# Side-chain replacements in a minibinder against a PadR family regulator

This site posed a problem of mixed chemistry: a binder had to cover small and aromatic side chains on the target's helices while accommodating the charged residues and loop beside them. The target was a PadR family transcriptional regulator from Bacillota, and the binder was a helical minibinder of 81 residues. All structures and binding effects were computed rather than measured.

Target sequence: MDSQLKRGILNICILQLLKQEDRYGYDIIKILQGLFPDTDESTIYAILRRLNKGGLTEVYYSEKSLGPQRKYYKIVEKGELYLKENIASWNEIVRIFHELEIM

Starting binder sequence: DDEEDLEELLMEHIFQYLDQYDDEEILEMNEEDFQELMMEFLQNFNSKTLKKLEKKGFSKEEILKKFFKYFESLKKFFKEN

The two are predicted to dock like this:
């Protein structure tokens, strides 16, 4: 899969997972590696980092008795708007592909 | 279960350490910068966590291999994106 296309899909997947509930980074990475087995941890982490820098998510830390605190991600309103717009764009692509008999 | 918990701890430790650097800072690191980064990472690595990893068979060499793998993958991602 093209790396730029895959990144766009992963943005949507990450934001959808966060819309369902706040999640810590390791949990997101595990879920997405199950769906995209050829995607490494650093790729998912880099996308999480960029979504946060872009203001689409907030981060907070939980209390933990051992090791570093877990970094949790939370989708914010800007992220939900981005997700909604991108889902709509993807649905339009699927409709076009059906019309052209690509799928 | 214990191995999965330790892998989580190592991954979180590595990525939280790398959080202090911007995408461009990581891209700009040459080989000497990276060698210094690895040495600094080990010096700052929590000694209690390090002992737990070593007890379960993760040597310092294996920890550094994981760090290198993550760093190289990040650098590749930033180059392509």
């Amino acid at each position: 899969m093209d790396s730029q296309l895959k990144r766009g899909i992963l943005n949507i997947c990450i934001l959808q997972l966060l819309k369902q509930e706040d999640r810590y980074g390791y949990d997101i990475i595990k879920i997405l590696q199950g769906l995209f087995p050829d995607t490494d941890e650093s790729t998912i982490y880099a996308i999480l980092r960029r979504l946060n820098k872009g203001g689409l998510t907030e981060v907070y830390y939980s209390e933990k008795s051992l090791g570093p605190q877990r970094k949790y991600y939370k989708i914010v309103e800007k992220g939900e708007l981005y997700l909604k717009e991108n889902i709509a764009s993807w649905n339009e692509i699927v409709r076009i592909f059906h019309e052209l008999e690509i799928m | 279960d214990d191995e999965e918990d330790l892998e989580e701890l190592l991954m979180e430790h590595i990525f939280q350490y790398l959080d202090q650097y911007d995408d461009e800072e990581i891209l700009e690191m040459n080989e000497e910068d990276f060698q210094e980064l690895m040495m600094e990472f080990l010096q700052n690595f929590n000694s209690k966590t390090l002992k737990k990893l070593e007890k379960k068979g993760f040597s310092k060499e294996e920890i550094l291999k994981k760090f290198f793998k993550y760093f190289e993958s990040l650098k590749k991602f930033f180059k392509e994106n």

The starting binder engaged the target mainly through helices 1 and 5. Each candidate carried one replacement in the binder and was compared with the incumbent, the best design up to that point.

## Leu74Val

Predicted affinity following Leu74Val turned out far lower. In helix 5, leucine had rested against target Ser42, Tyr45 and Ala46; with valine, the binder could not be placed reliably. Valine is shorter and branches nearer the backbone, so it probably failed to reach this surface. Leucine was retained.

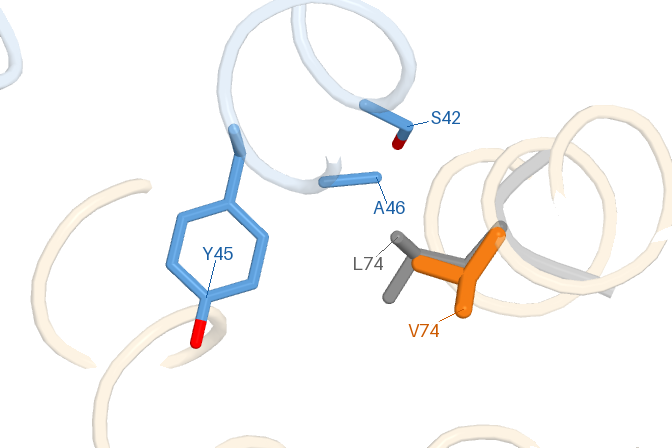
Leu74Val laid onto the earlier design's pose, with the old side chain in gray, the new one in orange, and target Ser42, Tyr45 and Ala46 in blue. Each close-up shows one of several predicted models, with close polar atoms joined by dashes; the text follows the consensus of the predictions, so the two can differ.

## Phe15Tyr

Against the incumbent, Phe15Tyr was predicted to bind far more weakly and was set aside. Phenylalanine in helix 1 had lain against target Glu41, Ser42 and Tyr45, with its backbone hydrogen bonded to Tyr45. The candidate gave no trustworthy complex, suggesting that the added hydroxyl lacked room.

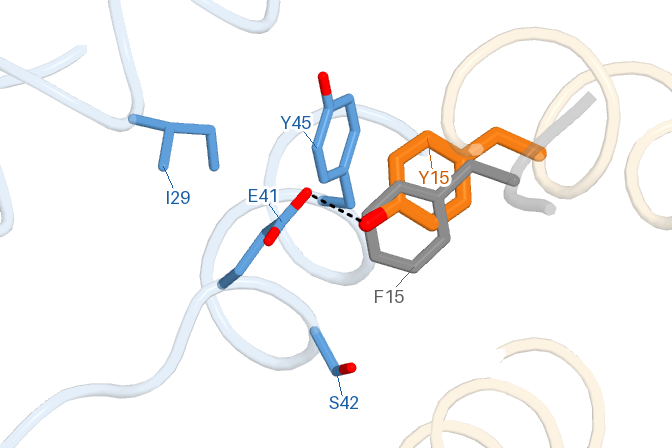
Phe15Tyr with target Ile29, Glu41, Ser42 and Tyr45.

## Glu8Trp

For Glu8Trp, computed binding moved in neither direction, and glutamate stayed. This helix 1 residue had touched target Tyr26 and formed a salt bridge with target Arg70. Tryptophan lost the bridge but met target Tyr24 as well as Tyr26, while binder Met11 lost contact with the latter. Aromatic packing may have roughly repaid the lost charge pair.

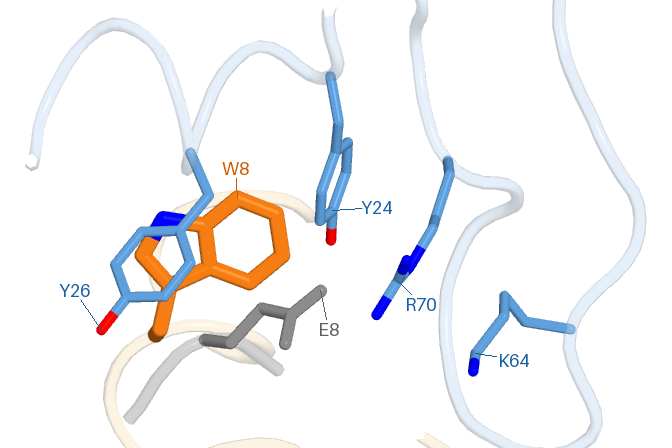
Glu8Trp with target Tyr24, Tyr26, Lys64 and Arg70.

## Tyr21Val

The binder was modified through Tyr21Val, and its predicted affinity held about steady. This loop residue hydrogen bonded to target Arg49 through its backbone, which valine did too. The aromatic ring therefore seemed dispensable for that interaction, although the replacement was not carried forward.

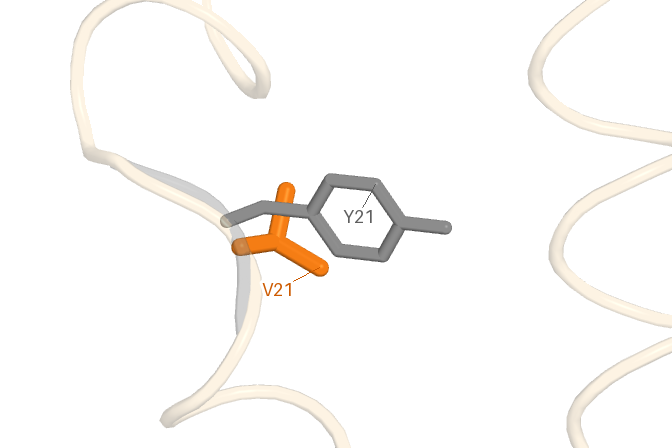
Tyr21Val, with no target residue near enough to be drawn.

## Phe78Tyr

Modelled affinity following Phe78Tyr was essentially unchanged. Phenylalanine in helix 5 had contacted target Ala46 and Arg50, whereas tyrosine kept only Ala46. Elsewhere, binder Leu9 and Lys52 reached target Leu66, and binder Asp19 took over from Asp23 in pairing with target Arg49. Gains and losses may have cancelled, and the incumbent stood.

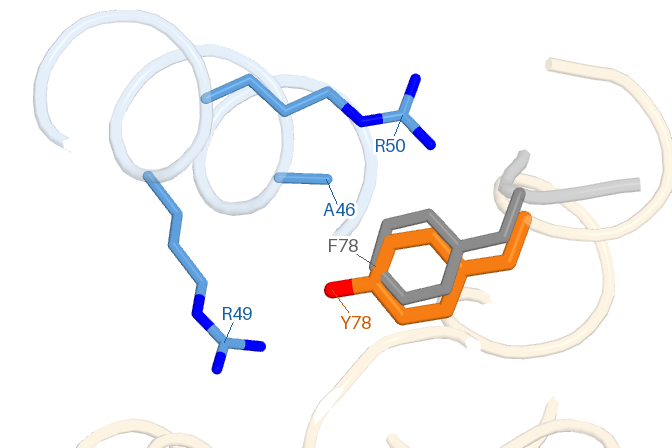
Phe78Tyr with target Ala46, Arg49 and Arg50.

## Asp19Ile

Relative to the incumbent, Asp19Ile gave far weaker predicted binding and was dropped. The helix 1 carboxylate had hydrogen bonded to target Tyr45 and paired with target Lys71. Isoleucine can do neither, which plausibly explains why no dependable binding arrangement emerged.

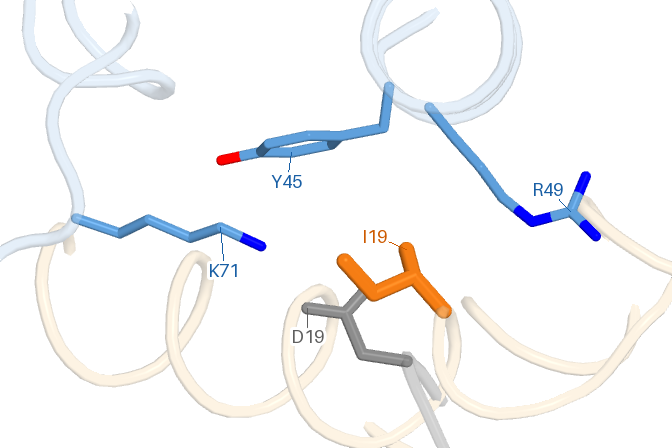
Asp19Ile with target Tyr45, Arg49 and Lys71.

## His13Leu

For His13Leu, the direction of predicted binding was upward. Histidine in helix 1 had only grazed Pro68 in the target's loop. Leucine settled against it, and binder Leu9 gained contact with target Gly67. An aliphatic side chain probably suited the nonpolar proline ring better than the polar imidazole had. This candidate became the incumbent.

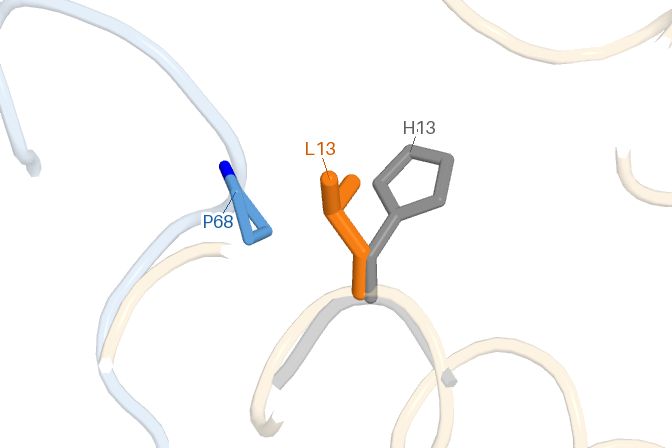
His13Leu with target Pro68.

## Asn81Asp

With the binder modified through Asn81Asp, computed affinity stayed roughly level. The terminal asparagine had contacted and hydrogen bonded to target Arg7, with a backbone hydrogen bond to target Arg50. Aspartate instead formed a salt bridge with Arg50, while the backbone of binder Phe77 picked up target Arg7. The exchange appeared to be an even one, and asparagine was kept.

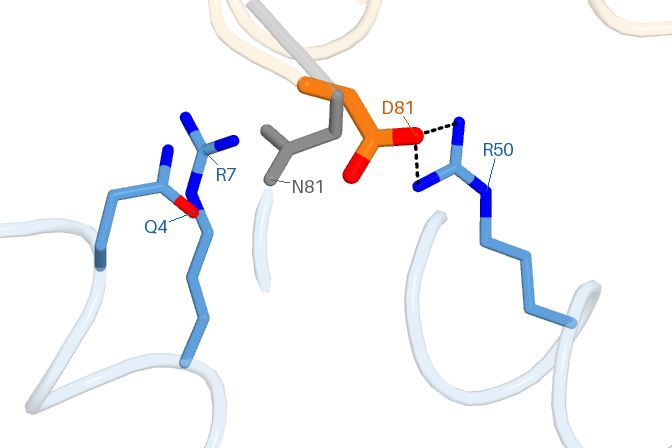
Asn81Asp with target Gln4, Arg7 and Arg50.

## Met11Asn

Predicted affinity following Met11Asn turned out lower. Methionine in helix 1 had packed against target Tyr26 and Glu41. Asparagine still touched Tyr26 and hydrogen bonded to Glu41, but nearby binder Phe15 exchanged its contacts with target Glu41 and Ser42 for target Ile29. The new polar bond apparently could not offset the disturbed packing, and methionine remained.

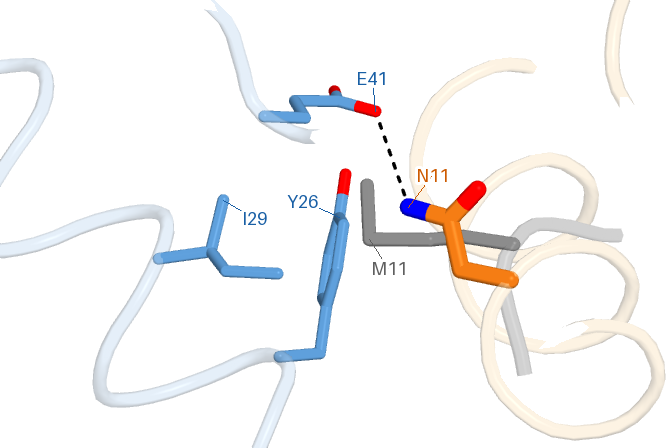
Met11Asn with target Tyr26, Ile29 and Glu41.

## Phe15Tyr in the Leu13 background

Compared with the incumbent, now carrying Leu13, Phe15Tyr was again predicted to be far weaker and was discarded. Phenylalanine's fit against target Glu41, Ser42 and Tyr45 gave way to an uncertain placement of the binder. Better packing at the target's loop evidently did not compensate for the hydroxyl.

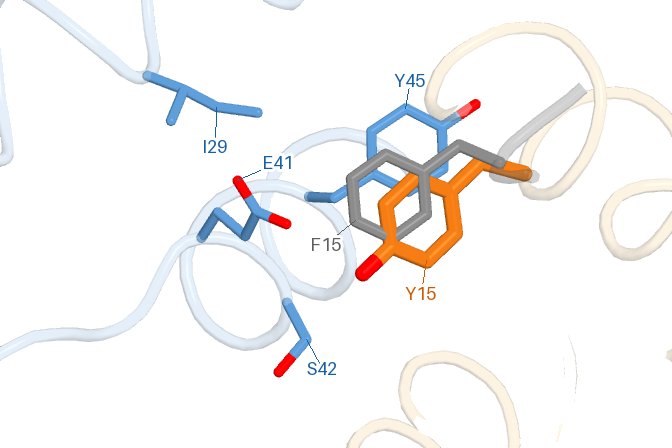
Phe15Tyr with target Ile29, Glu41, Ser42 and Tyr45.

## Phe15Ile

For Phe15Ile, modelled binding moved downward, and the incumbent was unchanged. Isoleucine kept contact with target Tyr45 but not with target Glu41 or Ser42, and binder Asp19 lost its hydrogen bond to that tyrosine. Hydrophobicity alone seemed insufficient, perhaps because a flat ring spans more of this surface.

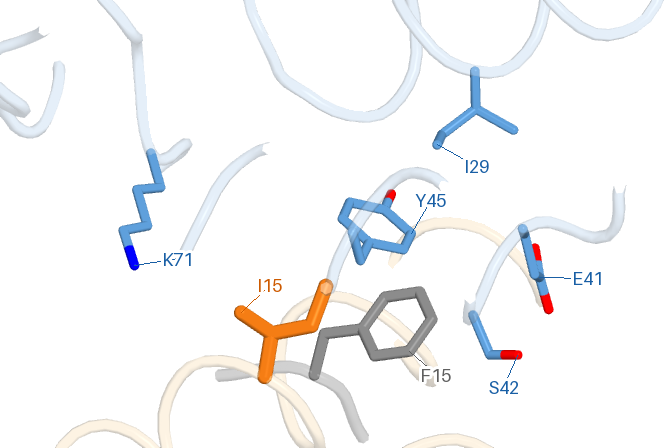
Phe15Ile with target Ile29, Glu41, Ser42, Tyr45 and Lys71.

## Tyr21Gln

The binder was altered through Tyr21Gln, and its predicted affinity fell. The backbone hydrogen bond to target Arg49 survived, but binder Tyr70, Ser73 and Phe78 lost interactions with target Ser42, Asp40 and Ala46, respectively. Since valine had been tolerated earlier, nonpolar bulk here may help to position helix 5, although the local contacts did not explain the result. Tyrosine stayed.

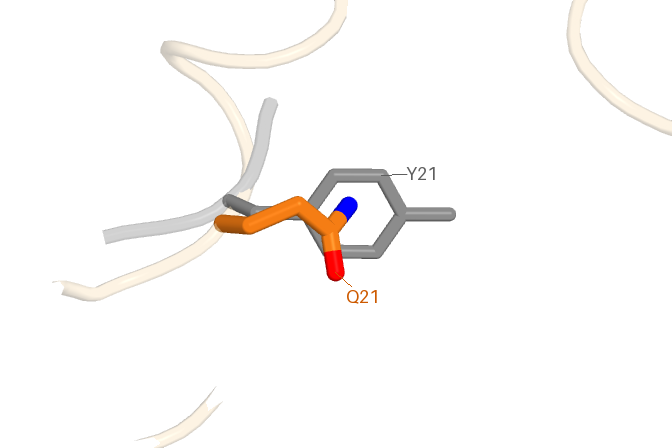
Tyr21Gln, with no target residue within drawing range.

## Phe78Tyr in the Leu13 background

Computed affinity following Phe78Tyr was this time lower, and phenylalanine was kept. Its ring had rested on target Ala46, whereas tyrosine merely skimmed target Ala46, Arg49 and Arg50. Binder Leu18 also lost its backbone hydrogen bond to target Arg49. A replacement that was neutral in one design thus appeared costly in a close relative.

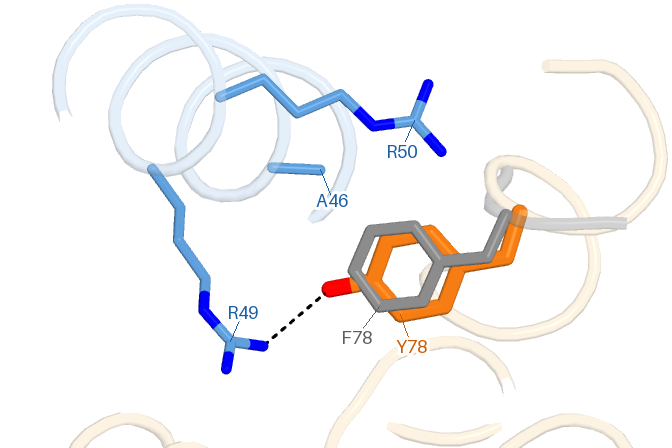
Phe78Tyr with target Ala46, Arg49 and Arg50.

## Leu74Ala

Against the incumbent, Leu74Ala was far weaker in predicted binding and was not pursued. No credible complex was obtained. As with valine, the likely cause was lost reach, because a methyl group could hardly fill the space leucine had occupied against target Ser42, Tyr45 and Ala46.

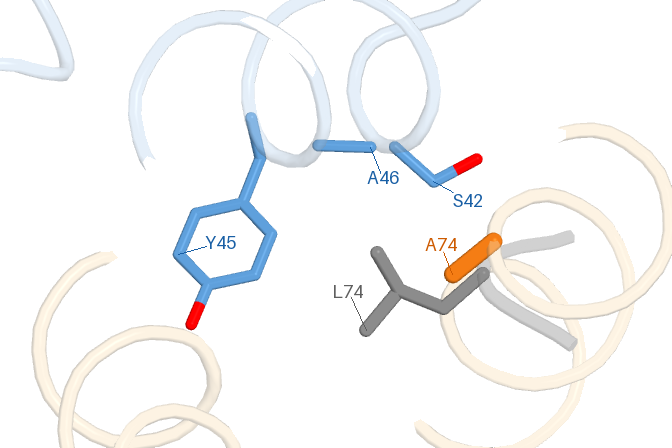
Leu74Ala with target Ser42, Tyr45 and Ala46.

## Phe15Asp

For Phe15Asp, the direction of computed binding was downward. Aspartate touched target Tyr45 and gained a salt bridge with target Lys71, but gave up the ring's packing on target Glu41 and Ser42. Binder Asp19 again lost its hydrogen bond to target Tyr45. An added charge pair apparently could not substitute for the ring, so phenylalanine remained.

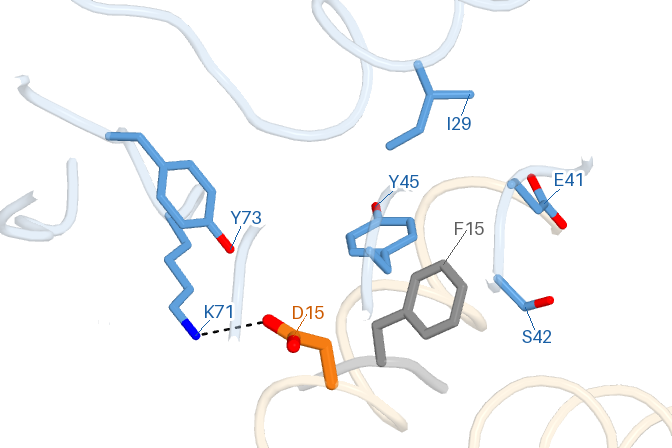
Phe15Asp with target Ile29, Glu41, Ser42, Tyr45, Lys71 and Tyr73.

## Leu74Ser

When the binder was modified through Leu74Ser, its predicted affinity fell steeply, and the incumbent stood. Leucine had covered target Ser42, Tyr45 and Ala46, but serine left the binding geometry unresolved. Because nonpolar valine and alanine had fared similarly, small size was a likelier common cause than polarity.

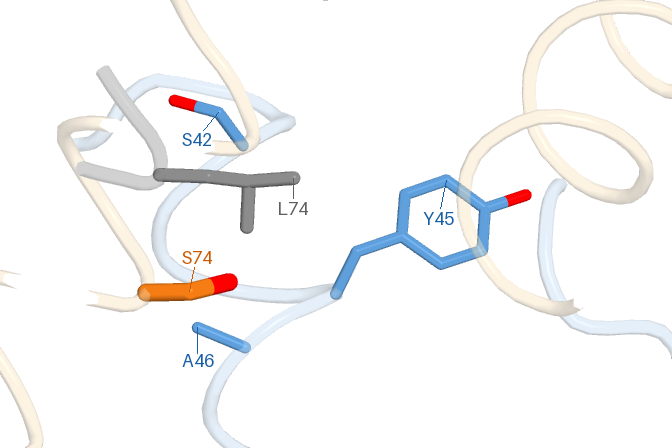
Leu74Ser with target Ser42, Tyr45 and Ala46.

## Glu7Asp

Predicted affinity following Glu7Asp turned out higher. Glutamate in helix 1 had made no persistent contact with the target, and aspartate, which carries the same charge on a shorter side chain, only brushed target Tyr26. The contacts did not explain the gain. Asp7 joined Leu13 in the new incumbent.

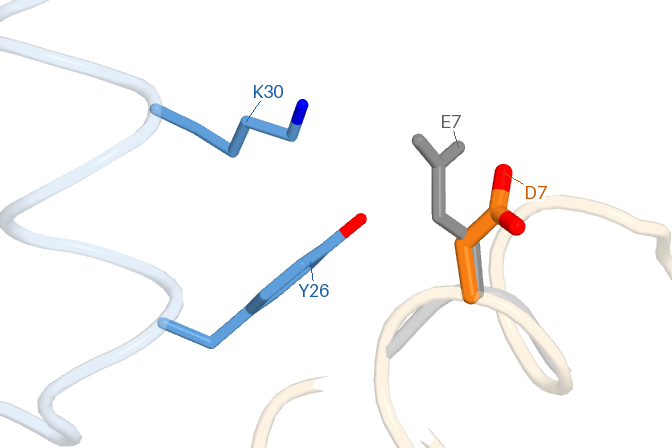
Glu7Asp with target Tyr26 and Lys30.

## Ile26Val

Relative to the incumbent, Ile26Val was modelled as weaker and was left out. Isoleucine in helix 2 had lightly touched target Arg49; valine had no lasting target contact, and binder Leu74 lost its packing on target Ser42. The missing methyl group may have supported the binder's own fold, and thereby the interface.

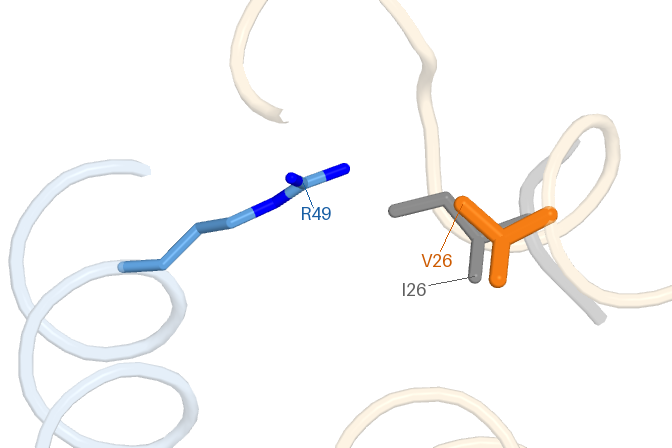
Ile26Val with target Arg49.

## Ser73Gly

For Ser73Gly, predicted binding moved upward, and the replacement was adopted. Serine in helix 5 had hydrogen bonded to target Asp40, whereas glycine made only glancing contact with target Ser42. Binder Lys69 gained a salt bridge with target Glu41, and target Tyr45 gained packing from binder Asp19 while losing it from binder Leu74. Although glycine usually destabilizes helices, removing the side chain may have let this one settle more favorably on the target.

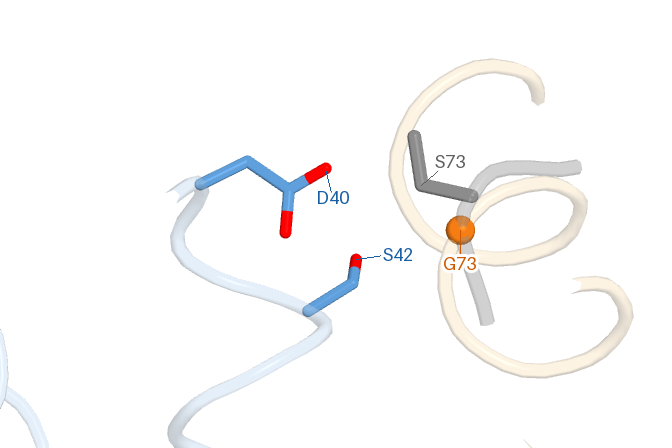
Ser73Gly with target Asp40 and Ser42.

## The final design: Glu7Asp/His13Leu/Ser73Gly

The best design overall carried Glu7Asp/His13Leu/Ser73Gly. It was predicted to bind far better than the starting design, and its interface was modelled with confidence.

Final binder sequence: DDEEDLDELLMELIFQYLDQYDDEEILEMNEEDFQELMMEFLQNFNSKTLKKLEKKGFSKEEILKKFFKYFEGLKKFFKEN

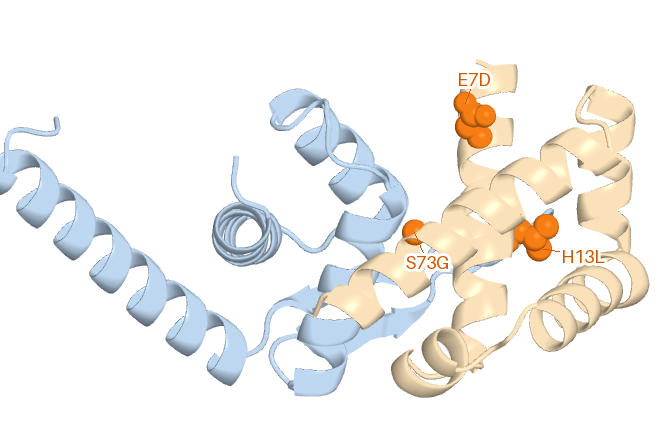
The whole final complex, with the target in pale blue, the binder in pale orange, and the side chains that differ from the start as orange spheres.

## What the predictions favored

The predictions favored a closely fitted nonpolar center, with binder Phe15 and Leu74 covering the target's helical surface at Glu41, Ser42, Tyr45 and Ala46. Position 15 did best with a plain phenyl ring and position 74 with the full length of leucine. Binder Met11 and Phe78 flanked this center. Binder Tyr70 and Phe77 extended the packing, although neither was varied.

Around the center, acidic binder residues met the target's basic side chains. Binder Asp19 had the clearest support, and in the final model it engaged target Tyr45, Arg49 and Lys71. Binder Glu8 paired with target Lys64 and Arg70, though tryptophan had served about equally well, and the untested binder Asp23 paired with target Arg49 and Arg50. At the margins, the predictions preferred leucine at binder position 13, against target Pro68, together with aspartate at 7, isoleucine at 26 and glycine at 73, whose benefits were less easily traced.

The changes to avoid in the binder, according to the predictions, were above all shortening Leu74, adding a hydroxyl to Phe15 and exchanging Asp19 for a nonpolar residue such as isoleucine. Smaller side chains at 15 and polar amides at 11 or 21 were also disfavored, and tyrosine at 78 was neutral at best. Near the center, a new hydrogen bond or salt bridge did not make up for lost nonpolar packing.